A methionine on one of the target's helices lay at the center of the site, with binder side chains gathered around it. The target was an ArnR1-like winged helix-turn-helix domain-containing protein from Thermocladium, and its partner was a 76-residue minibinder. All structures and changes in binding described here were computed, not measured.

Target sequence: MEHVVQHVLTVLQFNSAVSKEHSIRVRDLARLINMGEDELRRIINDLSSNGYVELIDDAVFLTRKGMMRVMSKFS

Starting binder: SEAEELLKEAEALAKDPNVTEKEAKKVMKKVEKAVKKGMKSALIKQTLFTLLKVALKLGPDLFDKFWDYYVKVVSQ

The predicted pose of the binder on its target:
Amino acid sequence: MEHVVQHVLTVLQFNSAVSKEHSIRVRDLARLINMGEDELRRIINDLSSNGYVELIDDAVFLTRKGMMRVMSKFS
Amino acid sequence: SEAEELLKEAEALAKDPNVTEKEAKKVMKKVEKAVKKGMKSALIKQTLFTLLKVALKLGPDLFDKFWDYYVKVVSQ
């Protein structure tokens, strides 16, 4: 589960999804990571509740806290 | 290219255990100038990400400053 969470956050970072203007629709993100949309929504809801992402208008982007989480794995 | 040189500079800072805030700000200023000249390559985005990693090591205030700029640049 931690590996999947890190993967989702890393894909958001790689695609520069760090603002509402550059958010990725959940459907598109599911395609990018080869995951079922329902499973991804559950992961995104958990990440959003922890402040790592924001979900607005069915699109998701990485918060400052989420970026710090991505970097703690790679620093 | 200029973008490749900037990335190499940022990566050198990321590998330096004794990196200072002054050094990080100096490289960030070079990136700012390149962006003002219209440079928007993937290498610039990678350079900014690398500088965020450097700033995270140096402290939360510098990280916030670099984060605000990073978001501004990639949202254009």
């Amino acid at each position: 589960m931690e590996h999947v969470v890190q993967h989702v956050l890393t894909v958001l970072q790689f695609n520069s999804a760090v603002s509402k203007e550059h958010s990725i629709r959940v459907r598109d993100l599911a395609r990018l990571i080869n995951m079922g949309e329902d499973e991804l929504r559950r992961i995104i809801n958990d990440l959003s509740s922890n402040g790592y992402v924001e979900l607005i208008d069915d699109a998701v982007f990485l918060t400052r806290k989420g970026m710090m989480r991505v970097m703690s794995k790679f620093s | 290219s200029e973008a490749e040189e900037l990335l190499k500079e940022a990566e050198a800072l990321a590998k330096d255990p004794n990196v200072t805030e002054k050094e990080a700000k100096k490289v960030m200023k070079k990136v700012e100038k390149a962006v003002k000249k219209g440079m928007k390559s993937a290498l610039i985005k990678q350079t900014l990400f690398t500088l965020l990693k450097v700033a995270l090591k140096l402290g939360p205030d510098l990280f916030d400053k670099f984060w605000d700029y990073y978001v501004k640049v990639v949202s254009q």

That methionine, M71, formed a nonpolar patch with the target's M67 and M68. Helix 3 of the binder covered the patch with F49, L52, K53 and L56. Helix 4 met it with F63, W67 and Y70, made a salt bridge from D64 to the target's R64, and ran on to a target loop bearing S16, V18, S19 and H22. Each variant was built from the best design so far, called the parent, and compared with it.

## Variant 1: L52R+Y70R

Once L52R+Y70R was in the sequence, predicted affinity was far lower. In the parent, L52 had rested on the target's M71, and Y70 on its V18 and M67. The variant could not be placed reliably on the target, so its contacts were unknown. Putting charged groups against nonpolar surface was probably costly, though neither swap could be blamed individually.

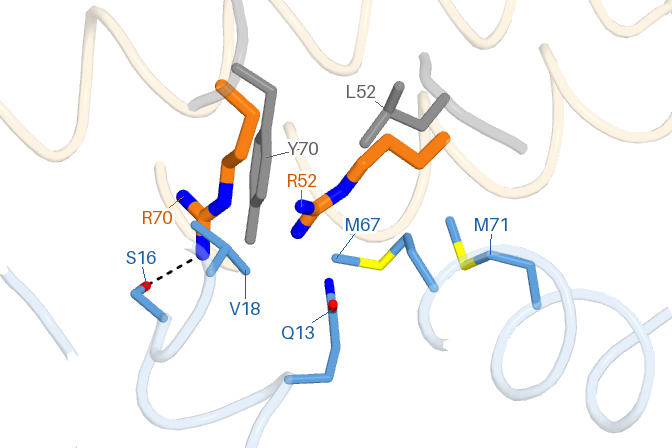
L52R+Y70R is shown near target Q13, S16, V18, M67 and M71, with old side chains in gray, new ones in orange and target residues in blue. Here and below, any dashes link polar atoms that lie close in one sampled model; a bond that most other predictions lack is treated as absent in the text.

## Variant 2: F63I+D64L

When F63I+D64L was made in the binder, modelled binding to the target fell steeply. F63 had lain against the target's R64, M68 and M71, while D64 paired with the charge of R64. The swaps removed both the aromatic ring and the carboxylate beside that arginine, and no trustworthy bound arrangement emerged. The starting design remained the parent.

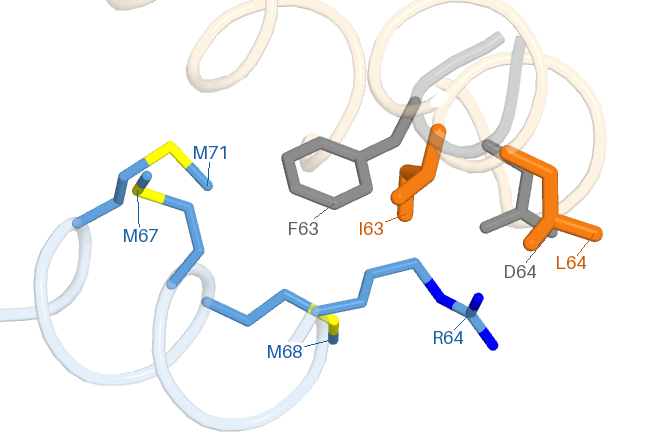
F63I+D64L is shown with target R64, M67, M68 and M71.

## Variant 3: L56F

For the L56F variant, binding was expected to be stronger than the parent's. On helix 3, the phenylalanine touched the target's M68 and M71, just as the leucine had. The gain therefore seemed to come from a better fit to the same partners, since a broad aromatic face suits the flexible, polarizable side chain of methionine. L56F was carried forward.

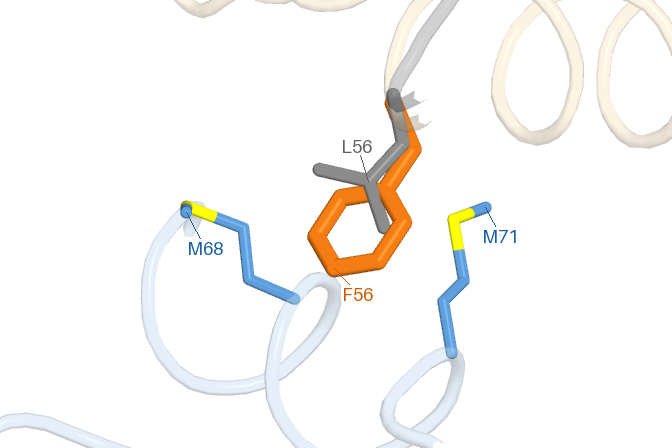
L56F is shown beside target M68 and M71.

## Variant 4: F63L

With F63L, computed binding came out far weaker than for the new parent. The phenylalanine on helix 4 had spanned the target's R64, M68 and M71, whereas leucine reached only M68. The binder's L52 also lost contact with M71. Nonpolar character alone was apparently not enough here, and the ring may have helped seat the neighboring helix too.

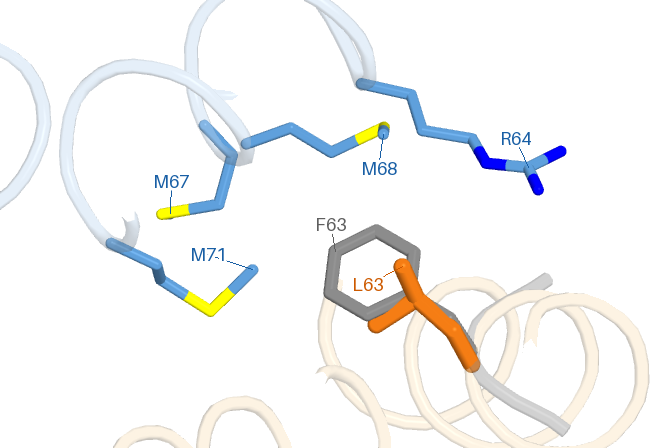
F63L is shown among target R64, M67, M68 and M71.

## Variant 5: F56E

The prediction for F56E was a large setback. Glutamate only grazed the target's M68 and M71, where the ring had lain against them, and the binder's L52 again parted from M71. A carboxylate gives up favorable hydration when it approaches nonpolar surface, and the methionines probably offered little in return.

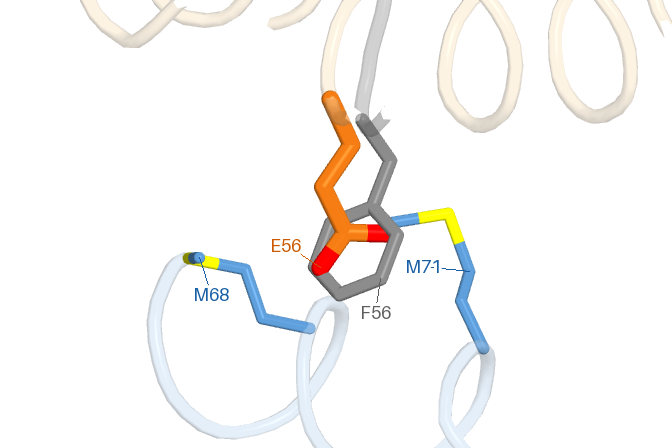
F56E is shown next to target M68 and M71.

## Variant 6: S75R

Once S75R was in place, predicted affinity was lower. Near the end of helix 4, a hydrogen bond from serine to the target's S19 gave way to a salt bridge with its E21. The binder's V74 gained contact with target V18 and H22, while its V71 left V18. An exposed ion pair often yields little because water competes for both charges, and this one may not have repaid the cost of fitting a long side chain beside the loop.

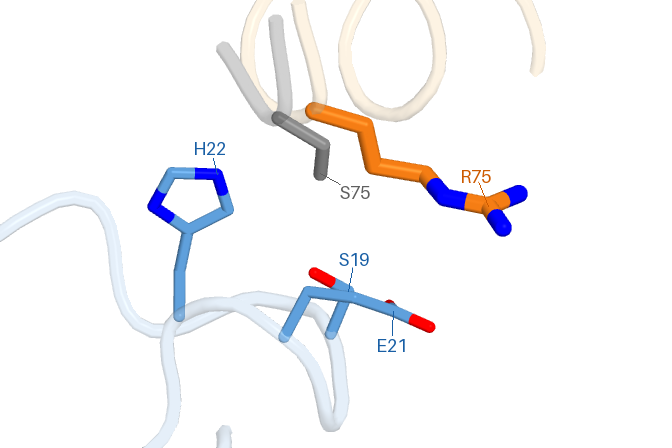
S75R is shown with target S19, E21 and H22.

## Variant 7: K53E

When K53E was introduced, modelled binding stayed about where it was. Glutamate on helix 3 leaned on the target's M71, as lysine had. Tolerance of a charge reversal suggested that the contact relied on the carbon stem that both side chains share, with little preference for the sign at the tip. The parent kept K53.

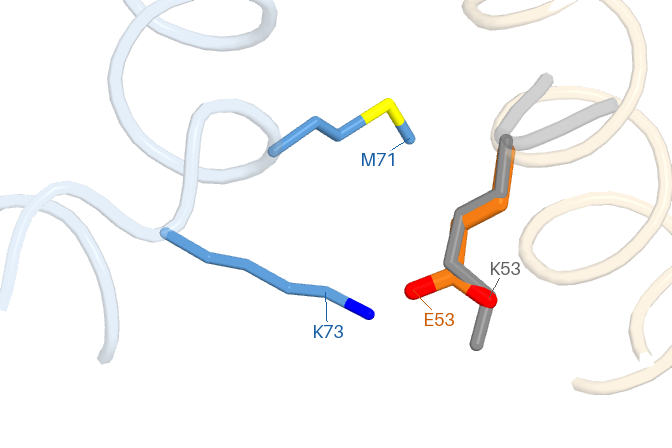
K53E is shown near target M71 and K73.

## Variant 8: F56Y+Y70L

For the F56Y+Y70L variant, expected binding was on par with the parent's. Y56 retained the target's M68 and M71 and reached S72. L70 merely brushed target V18, where tyrosine had covered V18 and M67.

Other contacts shifted as well. The binder's F49 traded target M71 for S16, its V74 moved from S16 to V18, its L52 gained M67, and its F63 lost M71. These changes appeared to balance, and neither swap was kept.

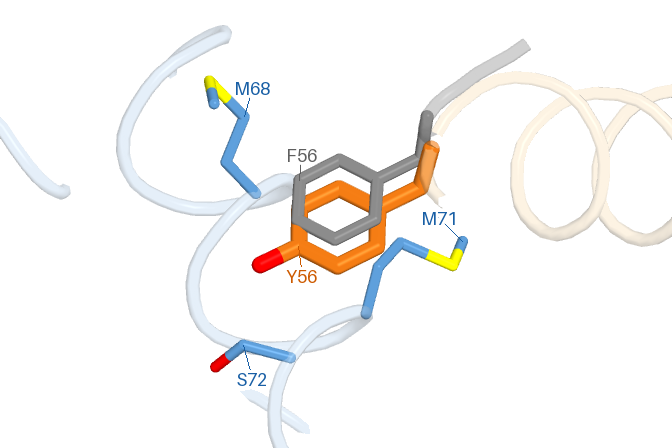
The F56Y swap is shown with target M68, M71 and S72.

## Variant 9: F56Y

With F56Y alone, computed binding came out about equal to the parent's. The ring again lay on the target's M68 and M71, and the added contact with S72 brought no evident benefit. Either aromatic side chain seemed to serve, and F56 stayed. Comparison with the previous variant also implied that Y70L had cost little, at least alongside Y56.

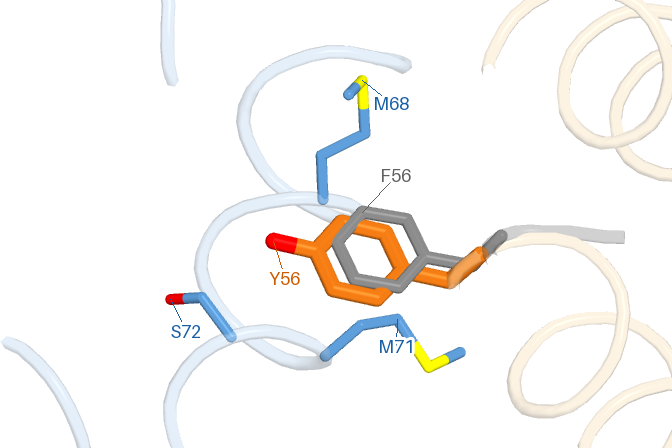
F56Y is shown beside target M68, M71 and S72.

## Variant 10: L52M+F63L

In sum, L52M+F63L was predicted to be a severe setback. M52 touched the target's M67 in place of M71. L63 reached target M68 and M71 this time, but still lacked the ring's contact with R64. Because F63L had fared very poorly alone, the result said little about methionine at position 52, except that it provided no rescue.

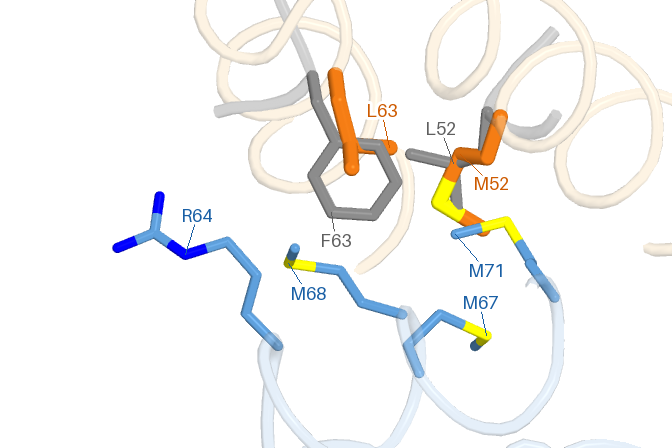
L52M+F63L is shown among target R64, M67, M68 and M71.

## Variant 11: S75K

Once the sequence carried S75K, predicted affinity was lower. Lysine lay against the target's S19 without the serine's hydrogen bond and formed a salt bridge with target E21. The parallel with arginine strengthened the inference that a long, positive side chain was a poor match for this end of the interface, even with an opposite charge in reach.

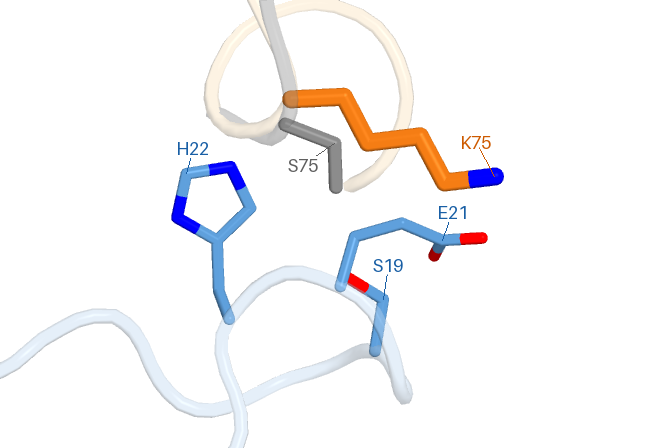
S75K is shown near target S19, E21 and H22.

## Variant 12: V71P

When V71P was made in the binder, modelled binding dropped sharply. Valine had sat against the target's V18, which proline scarcely reached, and a new contact between binder S75 and target H22 did not compensate. Proline lacks the amide hydrogen needed for helical hydrogen bonding, so it may have unsettled the end of helix 4 as well as loosening the packing.

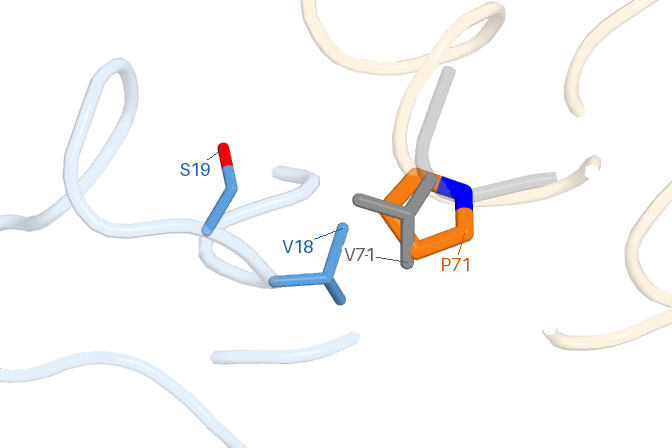
V71P is shown with target V18 and S19.

## Variant 13: F63I

For the F63I variant, binding was expected to be far weaker than the parent's. Without the ring that had bridged the target's R64, M68 and M71, no dependable complex was obtained. Isoleucine is shorter and branches close to the backbone, so it probably could not fill the same space. This swap alone could account for the earlier result with F63I+D64L, which left the value of the binder's D64 salt bridge unresolved.

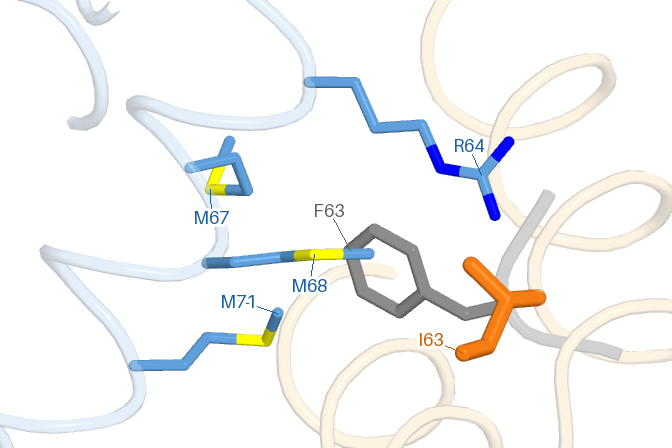
F63I is shown beside target R64, M67, M68 and M71.

## Variant 14: L52F+F63N

With L52F+F63N, computed binding came out much weaker than for the parent. Both original residues had touched the target's M71, and F63 had also met R64 and M68, but the variant's placement was too uncertain to assign new contacts. A small, polar asparagine at position 63 was the likelier cause, given the other replacements there, although L52F was never examined alone. The parent still carried only L56F.

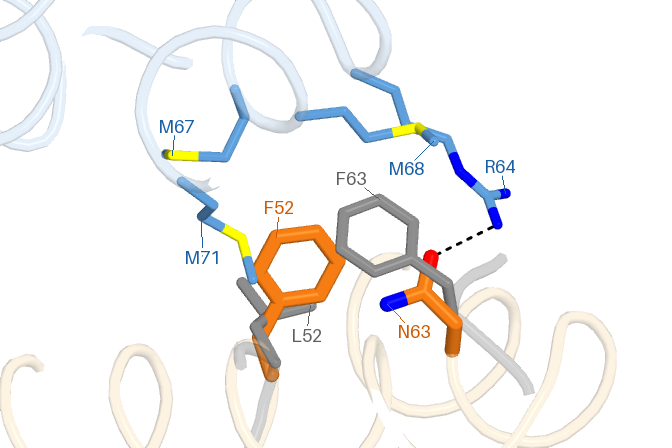
L52F+F63N is shown with target R64, M67, M68 and M71.

## Variant 15: K53L+S75T

The prediction for K53L+S75T was an improvement. L53 kept the contact with the target's M71 and extended to its F74. T75 gave up the hydrogen bond to target S19 and settled against H22, with which it made a backbone hydrogen bond. Elsewhere, the binder's L52 gained target M67, and its Y70 formed a hydrogen bond to target Q13.

Leucine plausibly enlarged the nonpolar interface, while compact threonine may have suited the loop, but their contributions could not be separated. The S19 hydrogen bond, at least, appeared dispensable. Both swaps were carried forward.

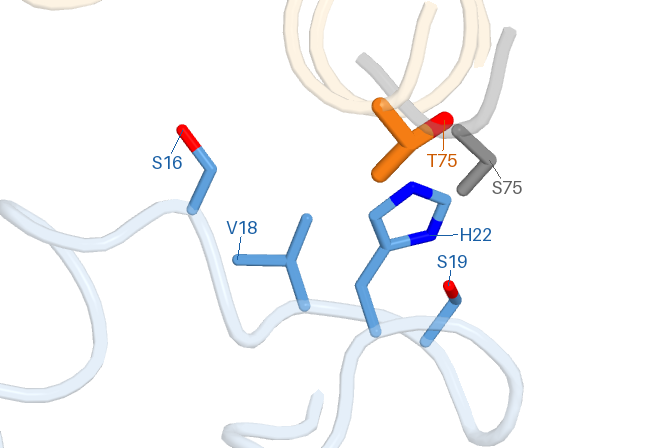
The S75T swap is shown near target S16, V18, S19 and H22.

## Variant 16: L53F

Once L53F was added, predicted affinity was higher than the new parent's. Phenylalanine met the target's M71 and F74, as leucine had, while the binder's F63 lost contact with M71. The contacts alone did not explain the gain. As at position 56, a ring may have fitted the methionine better, here with an aromatic neighbor as well. The swap was kept.

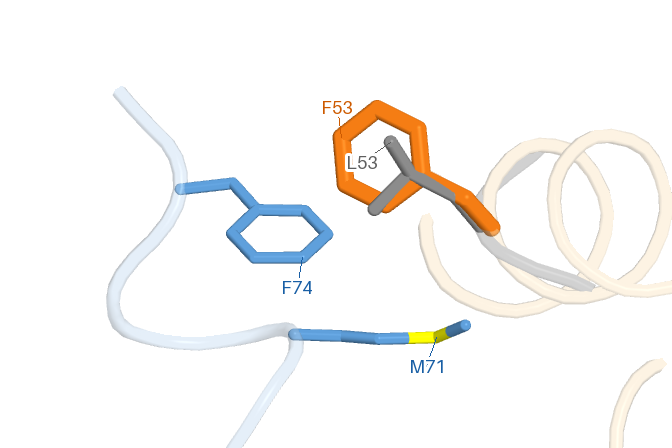
L53F is shown beside target M71 and F74.

## The resulting design

The best design overall carried K53F+L56F+S75T relative to the start. It was predicted to bind far better than the starting binder, and its interface was modelled with confidence.

Final binder: SEAEELLKEAEALAKDPNVTEKEAKKVMKKVEKAVKKGMKSALIKQTLFTLLFVAFKLGPDLFDKFWDYYVKVVTQ

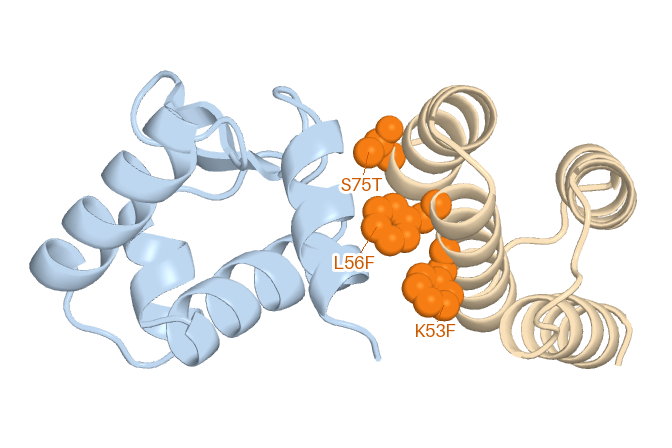
The whole final complex is shown with the target in pale blue, the binder in pale orange and the side chains that differ from the start as orange spheres.

## What the target favored

The predictions favored aromatic packing around the target's M67, M68 and M71. Phenylalanine outperformed leucine at binder positions 53, 56 and 63, and tyrosine served about equally well at 56. Position 63, which also met the target's R64, was especially demanding: every variant with leucine, isoleucine or asparagine there fared far worse. The binder's F49, L52 and W67 completed the nonpolar core, with its D64 salt bridge alongside, though none of these was tested in isolation.

Along the target loop from S16 to H22, the predictions favored compact side chains on an intact helix, with valine at binder position 71 and serine or threonine at 75. Binder position 70 accepted leucine in the one setting tried, although the final design retained tyrosine and its hydrogen bond to target Q13.

The changes to avoid, by the same predictions, were loss of the ring at binder position 63, glutamate at 56, arginines at 52 and 70 together, proline at 71, and arginine or lysine at 75. Either charge was tolerated at position 53, but the best modelled binding came with a phenylalanine there, resting against the target's M71 and F74.